# Side-chain substitutions in a minibinder against a Mycolicibacterium transcriptional regulator

The starting design was a 63-residue minibinder that laid three β-strands against helices and loops of a Mycolicibacterium transcriptional regulator. All structures and outcomes here came from computation, not from a laboratory assay.

Target sequence: MSHRFQGRCRYCDESFTVSQGDGVFFHLLHCDRCGEAKPIGFEELGELHLRYLESLPNGHCLLDAHRDAYVRVHIAVEPVSTADYRAGVHALAGECGCGGRFRFDAPPRCPVCRSTRITLAQGSGNQSM

Starting binder: SFRVREFRREGDELIVTDEDGNTYRAEVPKDVSPDDVVIFRFKDVVIALTRDNKVFVFERVPQ

The predicted pose of the binder on its target:
């Protein structure tokens, strides 16, 4: 699950909620210009995500070797390098409405001044308010 | 594009119906909750992916 933090801009002192970290079934990317967060679901990635799982030591292990063999017959994909996977995720995520691009390595930004100089505090992500 | 209309458990099977009325079935262990998977299409099959990266392959029920 992704986490929500209380952010404060160090430049303009604005307060806002910041989402960071991947969810159970999605990657969370940010626009490299405006900082908008965009979840990219593993179901949207489809085959690309299956190729990523194939590259992992324990990709899609099931209950037993027989079921694993059945899955491999139907899901026969070539593994993908981490670099090519991330490039594919970036391509799917595409452009932000502001003209920037969604990227894994883009930081969150102040929604008012777009500064990356943000102080994060543990917010209500895991708490009732 | 593939969209799930209905996803349910019937005994030892999980059942997926898409928006076009196609039905897909798979035998899935009872300890796998239908609420803890993501469903998507790959070629001519439907798959479920669990949070621990297990994959279940659904087969289309012939019309």
């Amino acid at each position: 699950m992704s986490h929500r933090f209380q952010g404060r801009c160090r430049y303009c002192d604005e307060s806002f909620t910041v989402s960071q970290g991947d969810g159970v079934f999605f990657h969370l990317l940010h626009c490299d210009r405006c900082g908008e967060a965009k979840p990219i679901g593993f179901e949207e990635l489809g085959e690309l995500h299956l190729r990523y799982l194939e590259s992992l030591p324990n990709g899609h292990c099931l209950l037993d070797a027989h079921r694993d063999a059945y899955v491999r017959v139907h899901i026969a994909v070539e593994p993908v390098s981490t670099a090519d996977y991330r490039a594919g995720v970036h391509a799917l995520a595409g452009e932000c409405g502001c003209g920037g691009r969604f990227r894994f390595d883009a930081p969150p930004r102040c929604p008012v001044c777009r500064s990356t100089r943000i102080t994060l505090a543990q917010g209500s992500g895991n708490q009732s308010m | 594009s593939f969209r799930v209309r209905e996803f349910r458990r019937e005994g030892d099977e999980l059942i997926v119906t898409d928006e076009d009325g196609n039905t897909y079935r798979a035998e899935v262990p009872k300890d796998v909750s239908p609420d803890d998977v993501v469903i998507f299409r790959f070629k001519d099959v439907v798959i479920a992916l669990t949070r621990d990266n297990k994959v279940f392959v659904f087969e289309r029920v012939p019309q």

The binder's fourth strand presented V38, F40 and F42 to a surface that included target F25, E43 and L50. On the fifth, I47 and L49 met target L50 and F42, respectively. The sixth ran past target L53, C61 and L62 to the helix bearing Y70, V71 and H74. Every substitution was made in the binder, and each candidate was compared with the parent, the best design up to that point.

## D36→M/F40→K/K54→Y

Computed binding fell steeply with D36→M/F40→K/K54→Y, and the model could not place the candidate reliably. In the parent, D36 had grazed target F25, F40 had covered target E43, G46 and L50, and K54 had rested against target C61 and L62. Putting charged lysine on a partly nonpolar patch may have been costly, but the three effects could not be separated.

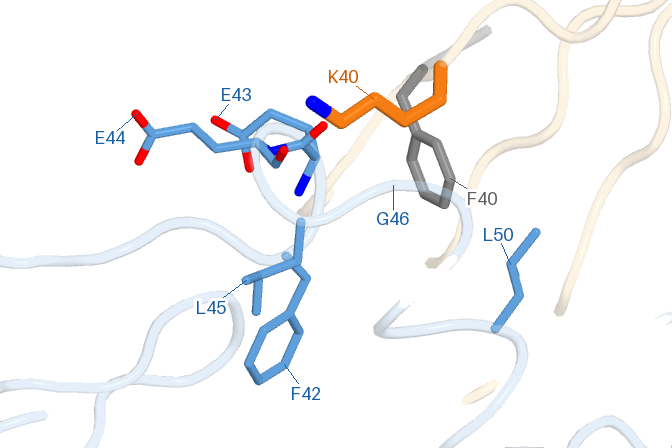
F40→K laid onto the parent's pose near target E43, G46 and L50, with the old side chain gray, the new one orange and target residues blue. In every panel, a dashed line is a polar contact in that particular model; the text goes by what most predictions agree on, which may be fewer bonds.

## V38→E

V38→E was predicted to impair binding. Valine had touched target F25 and E43; glutamate kept the F25 contact but brought its negative charge close to E43, probably causing repulsion. Elsewhere, binder L49 gained target F25, while binder F40 lost target G46 and L50.

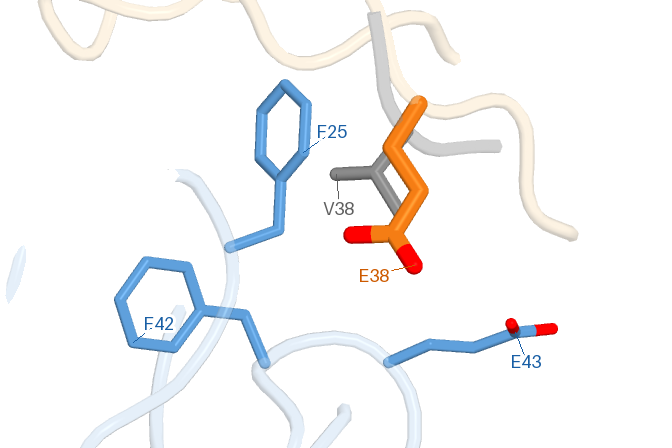
V38→E with target F25, F42 and E43.

## N53→L

Predicted affinity decreased with N53→L. Both side chains lay against the target's own L53, so the more hydrophobic one found no new partner. Binder K54 lost target L62 and binder V57 lost target H74, suggesting a less favorable fit along the sixth strand.

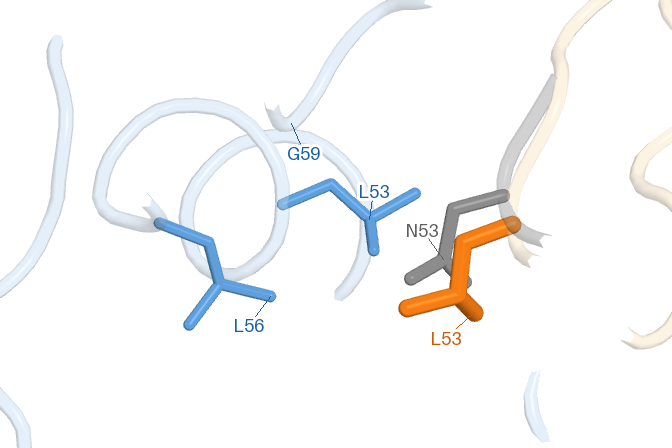
N53→L with target L53, L56 and G59.

## F40→M

F40→M was expected to hurt binding. Methionine still reached target E43 and L50 but not G46, perhaps because a flexible chain covers a helix surface less fully than a flat ring. Binder F56 picked up target L63, while binder E59 lost its hydrogen bond to target Y70.

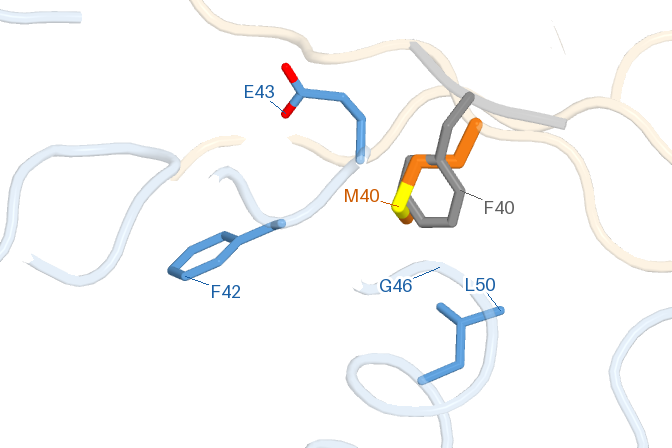
F40→M with target E43, G46 and L50.

## V37→I

With V37→I, computed binding went down. Valine and the larger isoleucine both merely brushed target F25, and the contacts did not explain the decline.

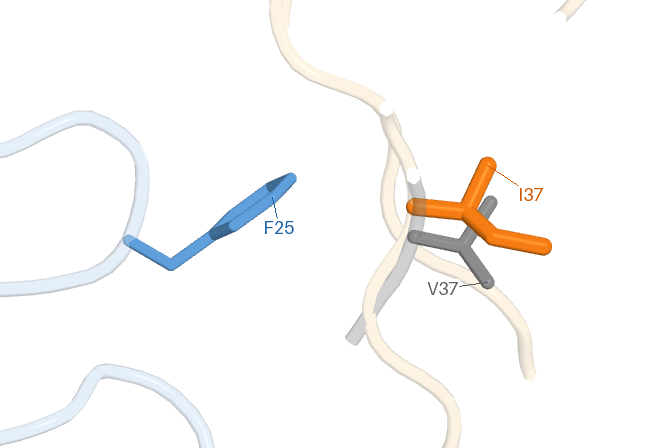
V37→I with target F25.

## F40→S

F40→S made the candidate far less likely to bind, by the model, and no dependable arrangement of the complex emerged. Small, polar serine presumably could not replace the ring's broad contact with target E43, G46 and L50.

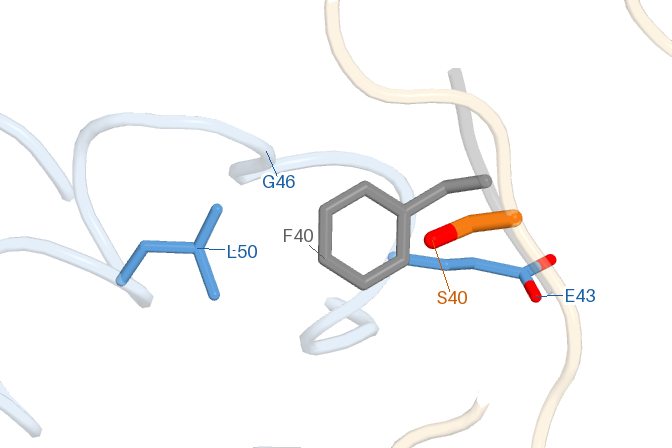
F40→S with target E43, G46 and L50.

## F40→D

F40→D was predicted to impair binding severely, leaving the binder's placement uncertain. Aspartate removed the nonpolar surface that had met target G46 and L50, and would have set a negative charge near target E43. Since neutral serine had also fared badly, losing the ring may have been reason enough.

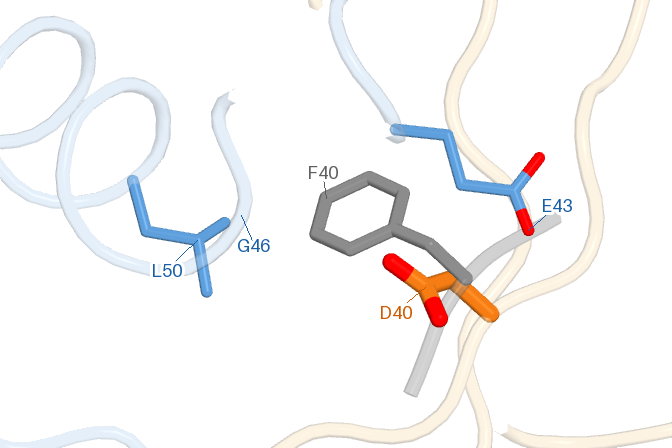
F40→D with target E43, G46 and L50.

## I39→V/L49→R/K54→L

Predicted affinity dropped sharply with I39→V/L49→R/K54→L, and the model settled on no trustworthy complex. In the parent, I39 had skimmed target E43, L49 had leaned on target F42, and K54 had met target C61 and L62. Arginine in place of a hydrophobic contact was a plausible cause, though this candidate did not isolate it.

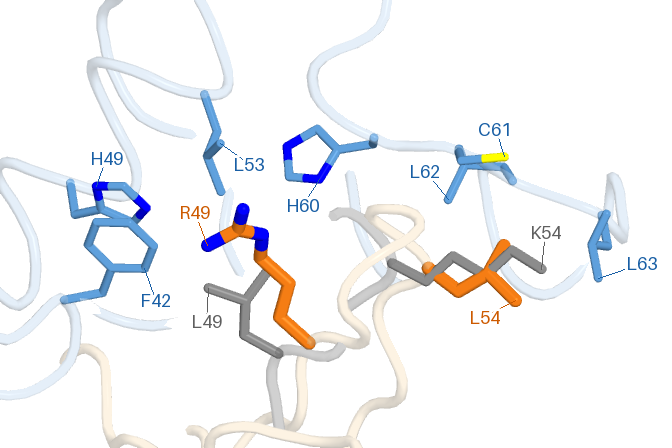
L49→R and K54→L with target F42, H49, L53, C61 and L62.

## E59→V

E59→V left computed binding about the same, and the parent was retained. Glutamate had hydrogen-bonded to target Y70, whereas valine made only glancing contact with it. That bond apparently contributed little, as is common when water can supply the same interaction.

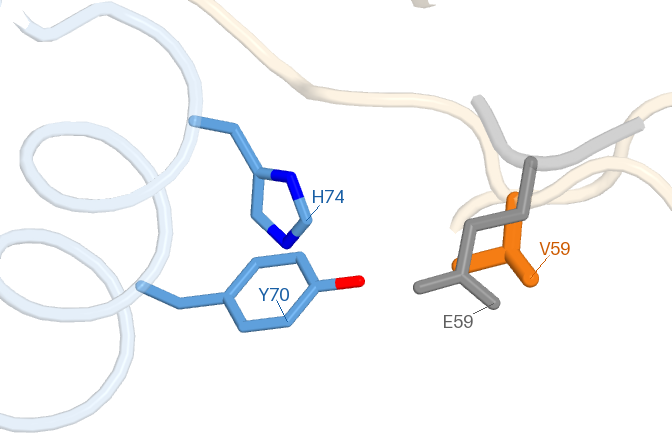
E59→V with target Y70 and H74.

## F40→H

F40→H was expected to hurt binding greatly, and the candidate could not be positioned with confidence. Histidine offered a ring, but a smaller and more polar one than the phenyl that had covered target E43, G46 and L50. Aromatic character alone seemed insufficient.

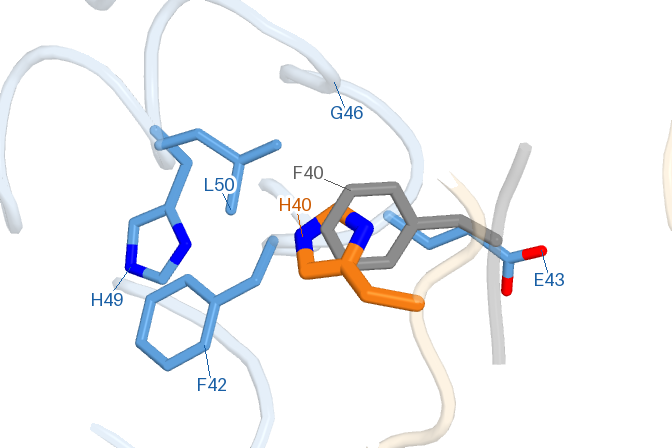
F40→H with target E43, G46, H49 and L50.

## F40→Y

The F40→Y candidate was less likely to bind, by the model. Tyrosine kept target E43 and L50 but lost G46, and binder K54 parted from target L62. The added hydroxyl may have shifted the ring. Still, tyrosine and methionine cost less than serine, aspartate or histidine, consistent with a preference for a large, mostly nonpolar side chain.

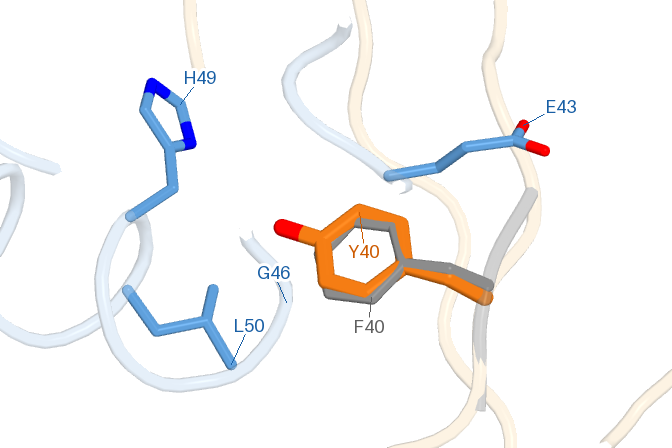
F40→Y with target E43, G46, H49 and L50.

## F40→V/R51→Y/V57→A

Computed binding went far down with F40→V/R51→Y/V57→A, which yielded no reliable binding geometry. Besides shrinking F40, it replaced R51, which had touched target V24, and shortened V57, which had nestled among target Y70, V71, H74 and I75. Removing nonpolar bulk at two sites probably mattered, although no single substitution could be blamed.

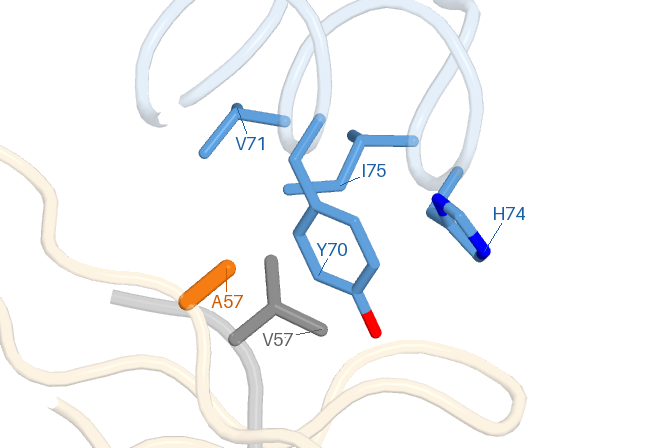
V57→A with target Y70, V71, H74 and I75.

## V38→L

V38→L was predicted to improve binding, and the candidate became the parent. Leucine kept valine's contacts with target F25 and E43 and also reached target F42. Binder L49 gained target F25, and binder F40 lost target G46 and L50. Because those same shifts had accompanied V38→E, the benefit more likely came from leucine itself, an uncharged chain long enough to meet both phenylalanines.

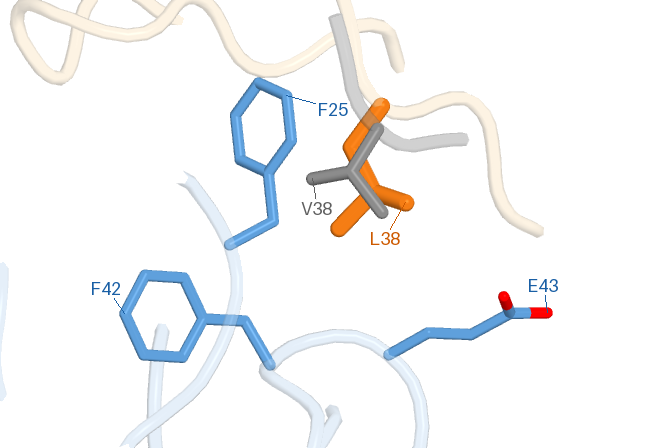
V38→L with target F25, F42 and E43.

## I47→F/L49→N/E59→A

On the new parent, I47→F/L49→N/E59→A caused a large decrease in predicted affinity, with the binder's position unresolved. I47 had contacted target L50, L49 had bridged target F25 and F42, and E59 had lain against target Y70 and hydrogen-bonded to it. Given the earlier tolerance of E59→V, crowding at 47 or polarity at 49 seemed the likelier cause, but neither substitution was tested alone.

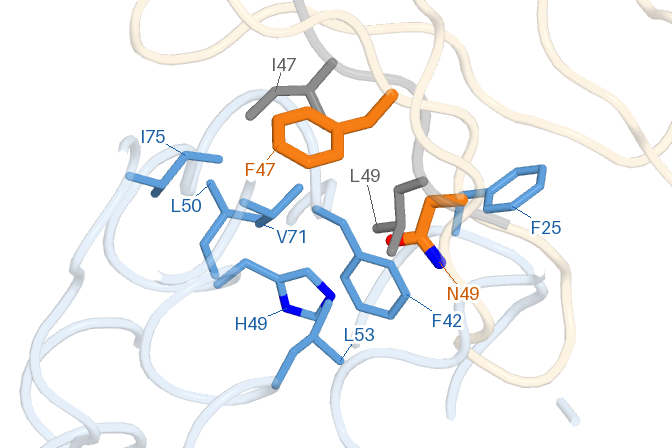
L49→N and I47→F with target F25, F42, L50 and I75.

## L49→P

L49→P was expected to hurt binding badly, and the model found no convincing fit. Proline lacks the reach that had let leucine meet target F25 and F42. It also has no backbone NH for strand pairing, so it may have disturbed the binder's sheet.

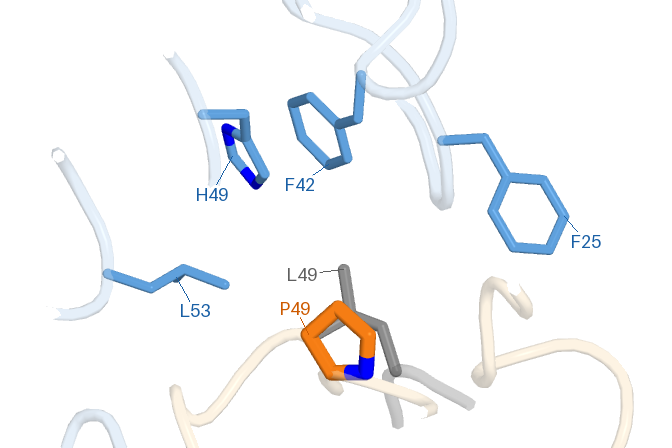
L49→P with target F25, F42, H49 and L53.

## F42→V/D52→W/E59→Y

Computed binding went up with F42→V/D52→W/E59→Y, and all three substitutions were carried forward. At binder position 42, valine kept target E47 and L50, gave up I75 and V77, and gained G46. Position 52 made no lasting target contact before or after, and Y59 lost the hold that glutamate had on target Y70.

Binder V45, R51 and K54 gained target I75, F25 and C61, respectively, while binder L49 lost F25 and V57 lost I75. The smaller residue at 42 may have let the sheet settle differently, but the gain could be credited only to the set.

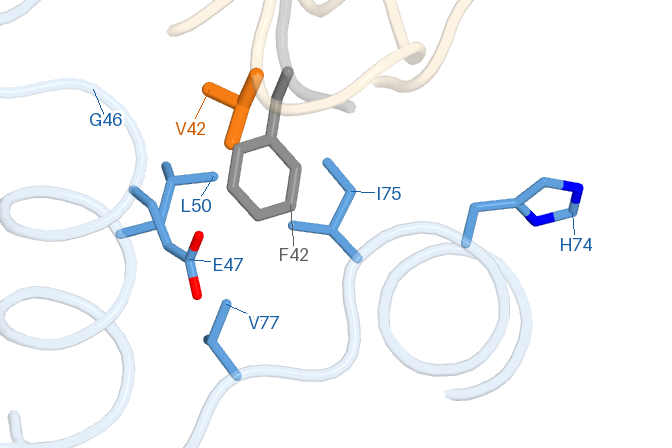
Binder F42→V with target G46, E47, L50, I75 and V77.

## L49→R

Made alone on this parent, L49→R was predicted to impair binding drastically, and the complex could no longer be modelled with confidence. Leucine had rested on target F42, and a long, charged arginine presumably suited that nonpolar contact poorly. Every candidate that replaced L49 had suffered a large predicted loss.

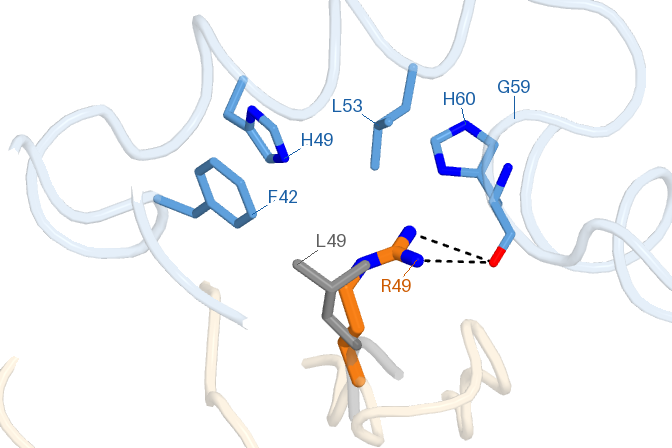
L49→R with target F42, H49 and L53.

## The resulting design

The best design carried V38→L/F42→V/D52→W/E59→Y. Its predicted binding was far better than that of the starting design, and its interface was modelled with confidence.

Final binder: SFRVREFRREGDELIVTDEDGNTYRAEVPKDVSPDDVLIFRVKDVVIALTRWNKVFVFYRVPQ

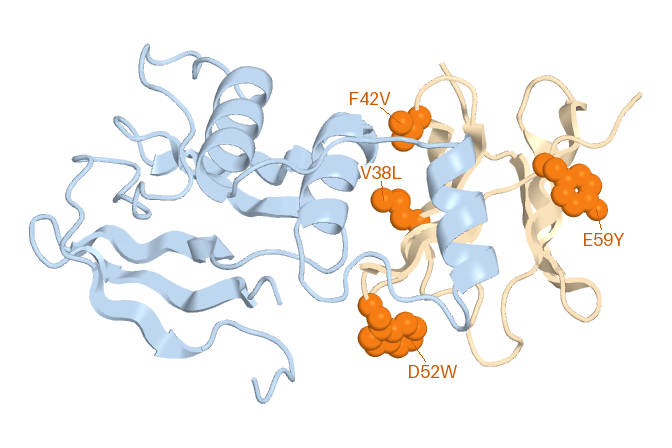
The whole final complex, with the target pale blue, the binder pale orange and side chains that differ from the start as orange spheres.

## What the target wants from a binder

The predictions favored a largely nonpolar sheet face carried by binder positions 38, 40 and 49. Leucine suited 38, reaching target F25 and F42 without bringing a negative charge to E43. Phenylalanine outperformed every replacement tried at 40 in the starting design, although its only final contact was target E43. Leucine was preferred at 49, against target F42.

Aliphatic side chains at binder 42, 45, 47 and 57 covered the patch around target L50, Y70, V71, H74 and I75, but none was tested in isolation. In the final model, binder E27 and K43 also formed salt bridges with target R67 and E47, respectively. The hydrogen bond from binder 59 appeared dispensable.

Within the binder, the predictions argued against glutamate at 38, small or polar residues at 40, and arginine or proline at 49. They also disfavored isoleucine at 37 and leucine at 53, where added nonpolar bulk reached no new target residue.